An arginine on a loop marks one edge of the binding site on the target, a DUF1203 domain-containing protein from Pseudomonadota. All structures and binding outcomes described here come from computation rather than measurement.

Target sequence: MAFRISGLCPTPFQAFYGLPDEELAARGIKRYTVDAQPGFPDRIEMKDAEVGQCVLLLNHVHQPANTPYRASHAIFVREGATQAYDAVDQIPESMRSRLLSLRAFSEDGMMIDADVAQGTALESVIMRMFANPAVNYIHAHNAKQGCYAGRIDRA

Starting minibinder: RDLAELKSILEEVIAEAGDDDLTENERSALENFRDFAAFVLEHGDEELDDEDRRDIRAQIEAIDLNAEVILKRIDIDSGLREAFEEYRAQ

Predicted complex (target, then binder):
């Protein structure tokens, strides 16, 4: 079985690129200039942003389904990103370096399985979850504070 | 800054605002912000590395900004608005 991990589409975020800080703040968004690595994992290209790049901190609704699992978290997106990460059978750098909570969802957005794994050992948990045909997709979150990290689909 | 105050303000806004005042995403966001503030109050420094602490600080900053955007859009009690403004001024 193959899996696909994808970053967020950059299109909705491109409207914010280059805006003055006060206009970003009016939309609940803050620009950071990256001053350390690791520490600023971008959700579009799915890698830690490099020192000197800018990231936008914004609230993202990662589970929009009309269920008890509807949820949002603040995420970083790299300002200027134009192409989302999208790869089959690969774990992106931003996930490999972290302890992750995997949450498996049915098509209607109900959570039907959950597990925790190091990003370097994620594939076996993904394959186990997708062995259940009721699982439609998987979300990865940081295991401690719960911040959204990425989406996993069957490929 | 004062997360107990933030949490209390969010609880009152969530209880006061009617379904017509908040979109479903806005209500979910305020509830998530309240719950994250509660999480930090209970677990702030437990077994967290420097990156985790940075993420928590960023989440709180995002909460402050996004709560402000939502509260400016909706009609809430003036006392709650003043309390939030005082919280933000800290």
């Amino acid at each position: 079985m193959a899996f696909r991990i994808s970053g967020l589409c950059p299109t909705p975020f491109q409207a914010f690129y280059g805006l003055p800080d006060e206009e970003l703040a009016a939309r609940g968004i803050k620009r950071y200039t990256v001053d350390a690595q690791p520490g600023f994992p971008d959700r579009i290209e799915m890698k830690d942003a490099e020192v000197g790049q800018c990231v936008l901190l914004l609230n993202h609704v990662h589970q929009p389904a009309n269920t008890p699992y509807r949820a949002s978290h603040a995420i970083f997106v790299r300002e200027g990103a134009t192409q989302a990460y999208d790869a089959v059978d690969q774990i992106p750098e931003s996930m490999r370096s972290r302890l992750l909570s995997l949450r498996a969802f049915s098509e209607d957005g109900m959570m039907i399985d959950a597990d925790v794994a190091q990003g370097t050992a994620l594939e076996s948990v993904i394959m186990r979850m997708f062995a259940n045909p009721a699982v439609n997709y998987i979300h990865a979150h940081n295991a401690k504070q719960g911040c959204y990290a990425g989406r996993i689909d069957r490929a | 800054r004062d997360l107990a105050e933030l949490k209390s303000i969010l609880e009152e806004v969530i209880a006061e605002a009617g379904d017509d005042d908040l979109t479903e995403n806005e209500r979910s966001a305020l509830e998530n912000f309240r719950d994250f503030a509660a999480f930090v109050l209970e677990h702030g420094d437990e077994e967290l590395d420097d990156e985790d602490r940075r993420d928590i600080r960023a989440q709180i900053e995002a909460i402050d900004l996004n709560a402000e955007v939502i509260l400016k859009r909706i009609d809430i009690d003036s006392g709650l608005r003043e309390a939030f403004e005082e919280y933000r001024a800290q």

The second helix of the 90-residue binder meets that arginine, target R70, while the third reaches from target R98 across strand residues L57, A74 and F76 to K30. Replacements are always in the binder, and each round is made on, and compared with, the running best.

## Round 1

With E to L at position 24, E to D at 51 and I to V at 56, predicted binding is improved. Binder L24 gives up a salt bridge to target R70 but still lies against it. The shorter D51 keeps its salt bridge to target R98, and V56 settles against target Q145. Their separate contributions are unknown, and all three are carried forward.

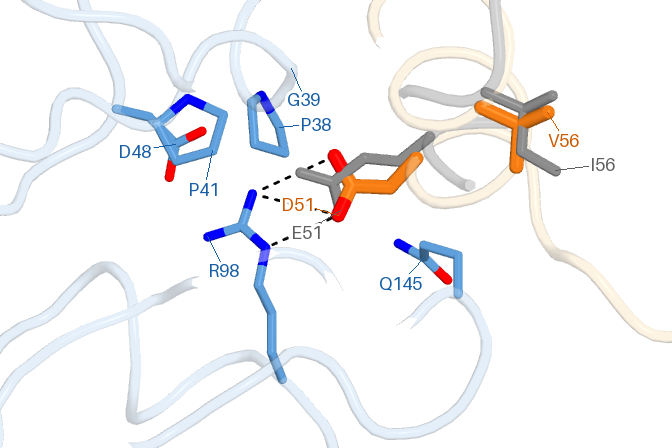
E to D at 51 and I to V at 56 near target R98 and Q145, with old side chains gray, new ones orange and target residues blue. The close-ups each come from a single predicted structure, whose polar contacts are dashed; the text follows the consensus of the predictions, so the two can differ.

## Round 2

Replacing S with Y at position 28, D with E at 52 and R with G at 54 is predicted to destabilize the complex greatly. No reliable binding arrangement emerges. Tyrosine may be too large where serine hydrogen-bonded to the backbone of target R70, and glycine may loosen the third helix while removing contact with target G39 and F40.

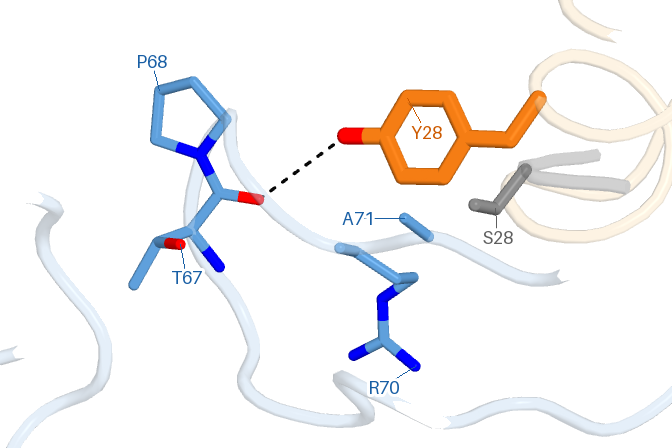
S to Y at 28 beside target R70 and A71.

## Round 3

Computed binding goes down sharply with L to Y at position 24, F to Q at 39 and A to P at 58. The binder cannot be placed with confidence. Proline is a plausible cause, since it would distort the helix where binder A58 rested on target L57 and F76.

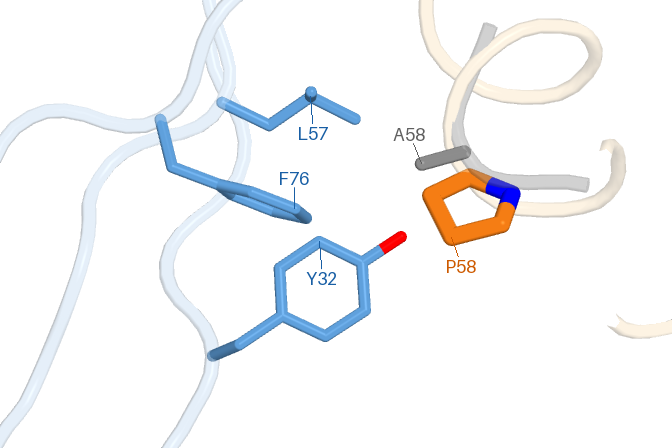
A to P at 58, overlaid on the earlier design's pose, with target Y32, L57 and F76.

## Round 4

The variant with L to P at position 24, Q to R at 59 and V to E at 69 is expected to be a much weaker binder. Its placement is uncertain. Proline may disturb the second helix, and arginine may not fit where binder Q59 hydrogen-bonded to the backbone of target A74.

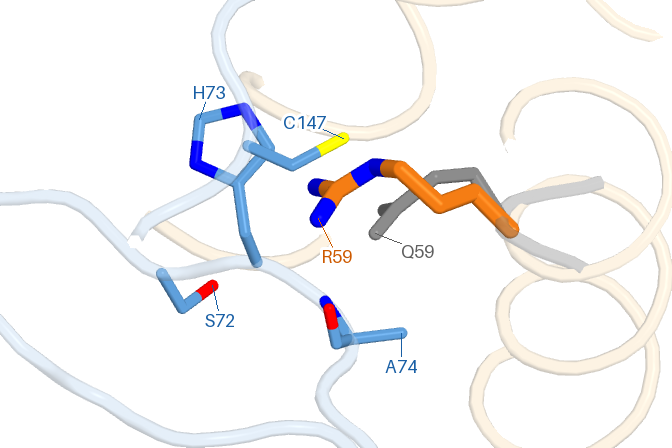
Q to R at 59, superimposed on the earlier design's pose, near target H73, A74 and C147.

## Round 5

After E to I at position 47, A to Y at 58 and E to L at 61, predicted binding is essentially unchanged. Binder Y58 extends its packing to target Y32 and F40, whereas L61 forfeits the salt bridge to target K30 and the hydrogen bond to target Y32. These effects may cancel. Position 47 still bonds to target K144 through its backbone. The running best stands.

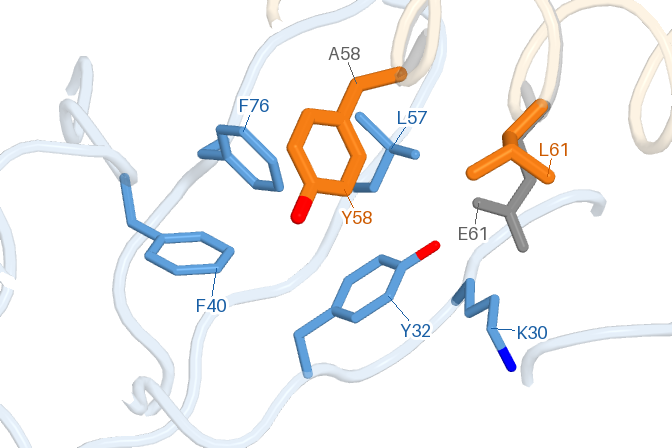
A to Y at 58 and E to L at 61 among target K30, Y32, F40, L57 and F76.

## Round 6

With L to I at position 48, R to K at 54 and E to D at 61, the design is predicted to bind worse. Binder I48 loses hold of target K144, and K54 only grazes target G39. D61 keeps its polar bonds, so lost packing may matter more here, although the salt bridge from binder D51 to target R98 also disappears.

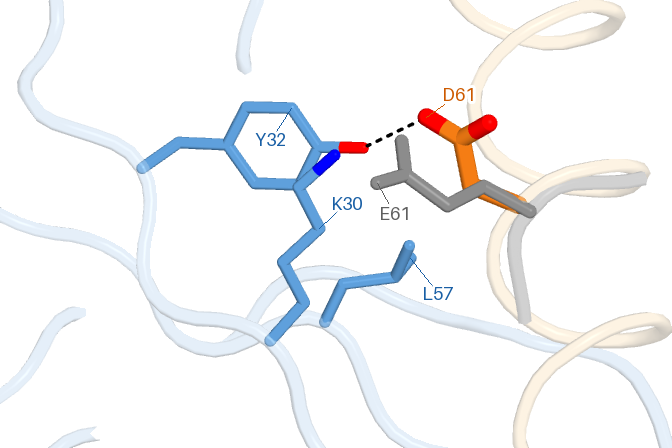
E to D at 61 with target K30, Y32 and L57.

## Round 7

Together, N to D at position 25, S to T at 28 and F to Q at 39 are predicted to stabilize the complex. Binder D25 turns a hydrogen bond with target R70 into a salt bridge. T28 hydrogen-bonds to that arginine and, with an extra methyl group, also reaches target A71. Q39 makes little contact, so a closer fit around the arginine is the likelier explanation. This becomes the running best.

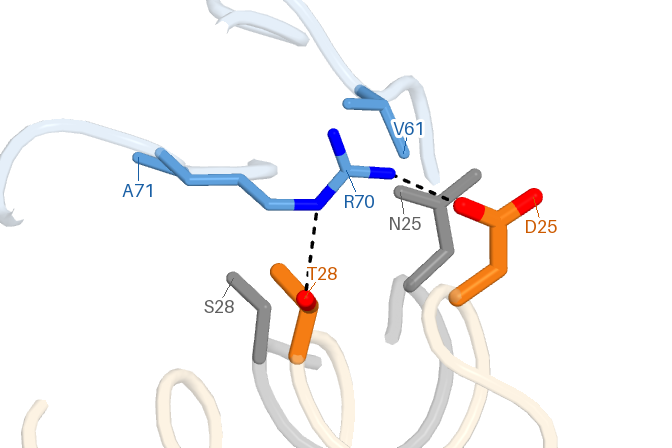
S to T at 28 and N to D at 25 around target V61, R70 and A71.

## Round 8

Predicted binding is reduced by T to A at position 28, V to A at 56 and Q to M at 59. Binder A28 no longer holds target R70 or A71, and M59 packs against target A74 but has no amide to bond with its backbone. A56 still touches target Q145, which points toward the lost hydrogen bonds as the cause.

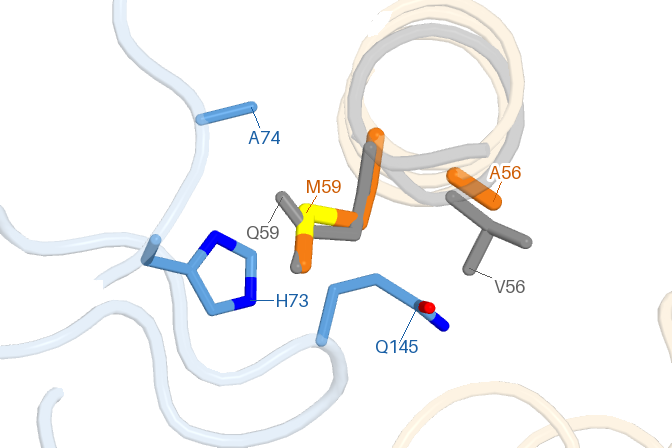
Q to M at 59 and V to A at 56 with target H73, A74 and Q145.

## Round 9

A to I at position 29, Q to T at 59 and L to K at 65 give a design predicted to bind far worse. No dependable complex is obtained. Threonine is probably too short to reach the backbone of target A74, and lysine would put a positive charge beside target K30, where leucine had packed.

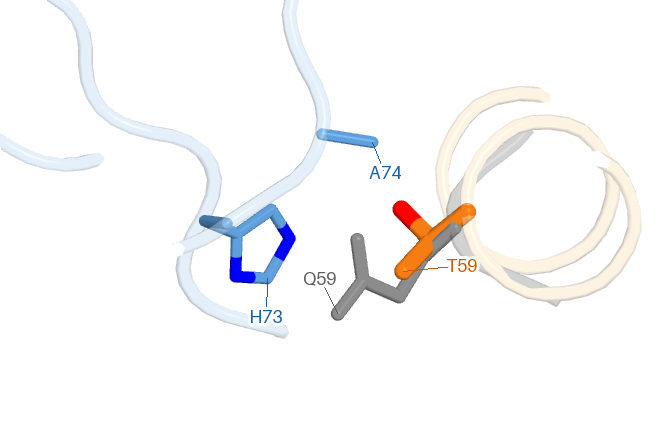
Q to T at 59, laid onto the earlier design's pose, beside target H73 and A74.

## Round 10

Computed binding goes up with N to S at position 32 and E to R at 86. The smaller S32 keeps the hydrogen bond to the backbone of target S72, and binder T28 now reaches target V61, perhaps because the helix sits closer. Position 86 has no lasting target contact before or after, though an indirect effect is possible. Both replacements are retained.

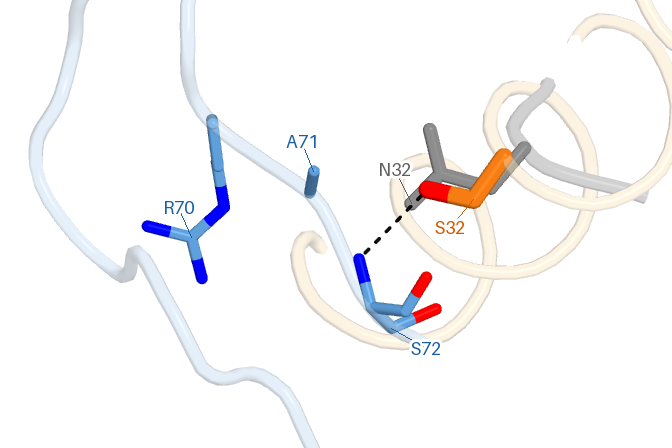
N to S at 32 next to target R70, A71 and S72.

## Round 11

Replacing L with R at position 24, E with F at 47 and Q with N at 59 is predicted to destabilize the complex. Binder R24 brings a like charge close to target R70, and the shorter N59 bonds to target H73 instead of the A74 backbone. Salt bridges to target R98 are also lost, and the packing of binder F47 on target K144 apparently does not compensate.

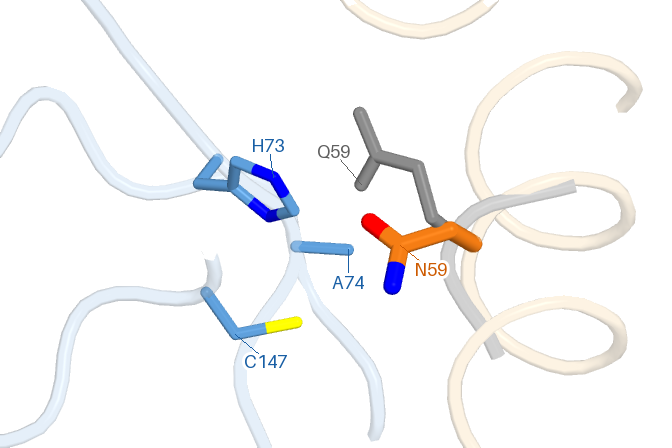
Q to N at 59 with target H73, A74 and C147.

## Round 12

With G to A at position 44, Q to E at 59 and A to V at 62, predicted binding stays about the same. Binder E59 has the reach of glutamine and preserves the bond to the backbone of target A74. V62 spreads from target L57 to L58, N59 and A74, but packing elsewhere is lost, and A44 stays clear of the target. None is carried forward.

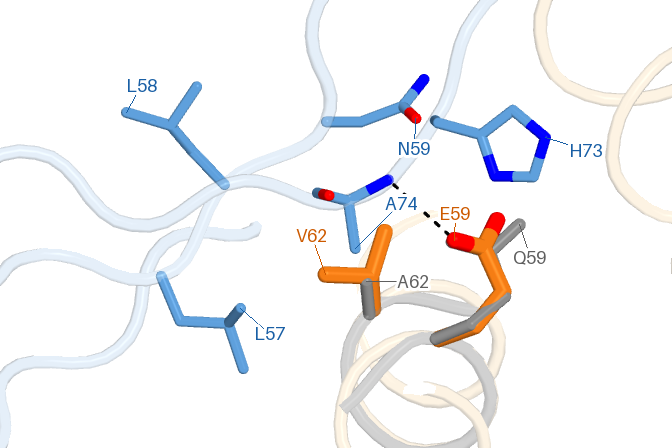
A to V at 62 and Q to E at 59 against target L57, N59, H73 and A74.

## Round 13

D to V at position 55 and L to F at 65 yield what is expected to be a weaker binder. Binder V55 trades a salt bridge to target R98 and a hydrogen bond to target N142 for packing on target P41, Q145 and C147. F65 touches the same residues as leucine, suggesting that the lost polar bonds are the main cost.

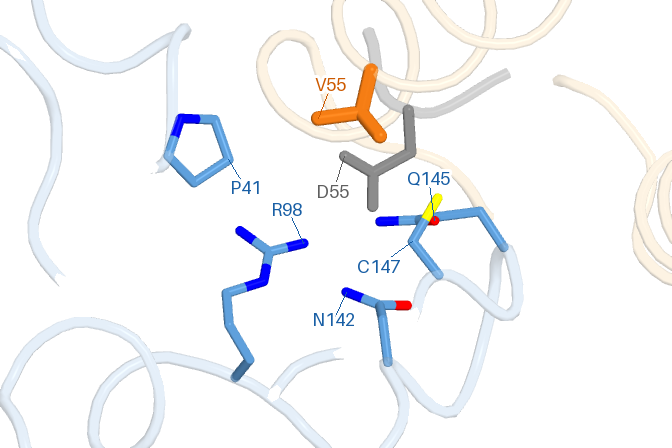
D to V at 55 among target P41, R98, N142, Q145 and C147.

## Round 14

Computed binding goes down after F to V at position 36, D to F at 52 and E to D at 61. Binder F52 packs on target K144 and Q145 but cannot pair with target R98, although binder D51 takes up that role. V36 still touches target H73, while D61 keeps its salt bridge but leaves target L57. No single cause stands out.

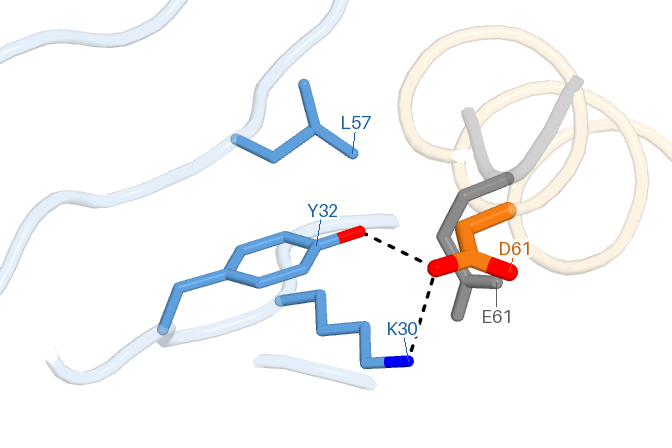
E to D at 61 beside target K30, Y32 and L57.

## Round 15

With L to I at position 24, A to Q at 29 and R to I at 54, predicted binding is reduced. The isoleucines keep their contacts with target R70 and G39, and binder Q29 gains a hydrogen bond to target N59, so local contacts do not explain the result. Elsewhere, packing on target H73 and K144 is lost, possibly through a shift of the binder.

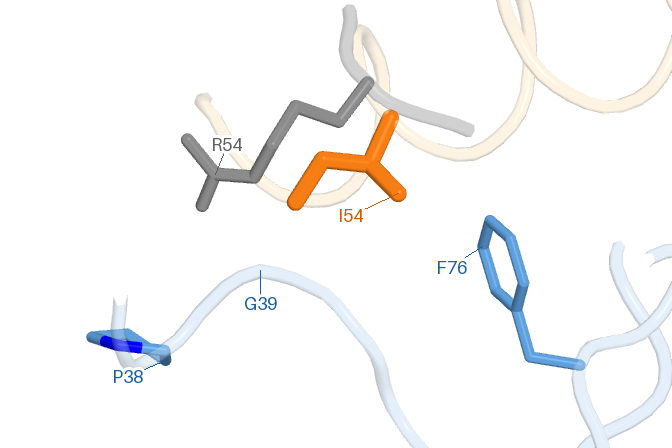
R to I at 54 near target P38, G39 and F76.

## The best design

The best design comes from round 10 and includes the replacements of rounds 1 and 7. It is predicted to bind far better than the start, with a confidently modelled interface.

Final sequence: RDLAELKSILEEVIAEAGDDDLTLDERTALESFRDFAAQVLEHGDEELDDDDRRDVRAQIEAIDLNAEVILKRIDIDSGLREAFERYRAQ

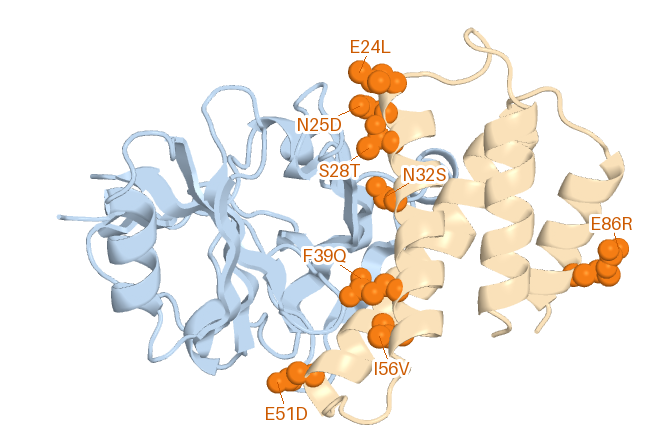
The whole final complex, with the target pale blue, the binder pale orange and side chains that differ from the start as orange spheres.

Because replacements always come in groups, preferences at single positions are inferences. Around target R70, the predictions favor leucine at binder position 24, an acid at 25 and threonine at 28, with serine at 32 bonding to the backbone of target S72. Binder position 59 appears to need the length and polar tip of glutamine or glutamate to reach the backbone of target A74. Aspartates at binder positions 52 and 55 suit target R98.

At the other end of the third helix, the predictions favor keeping binder E61 and L65 against target K30. Binder positions 58 and 62 supply packing over target F76 and L57, and accept larger side chains without a clear predicted gain. The predictions argue against helix prolines, a bulky residue at 28, positive charges facing target R70 or K30, exchanging binder R54, and hydrophobic replacements for the acids near target R98.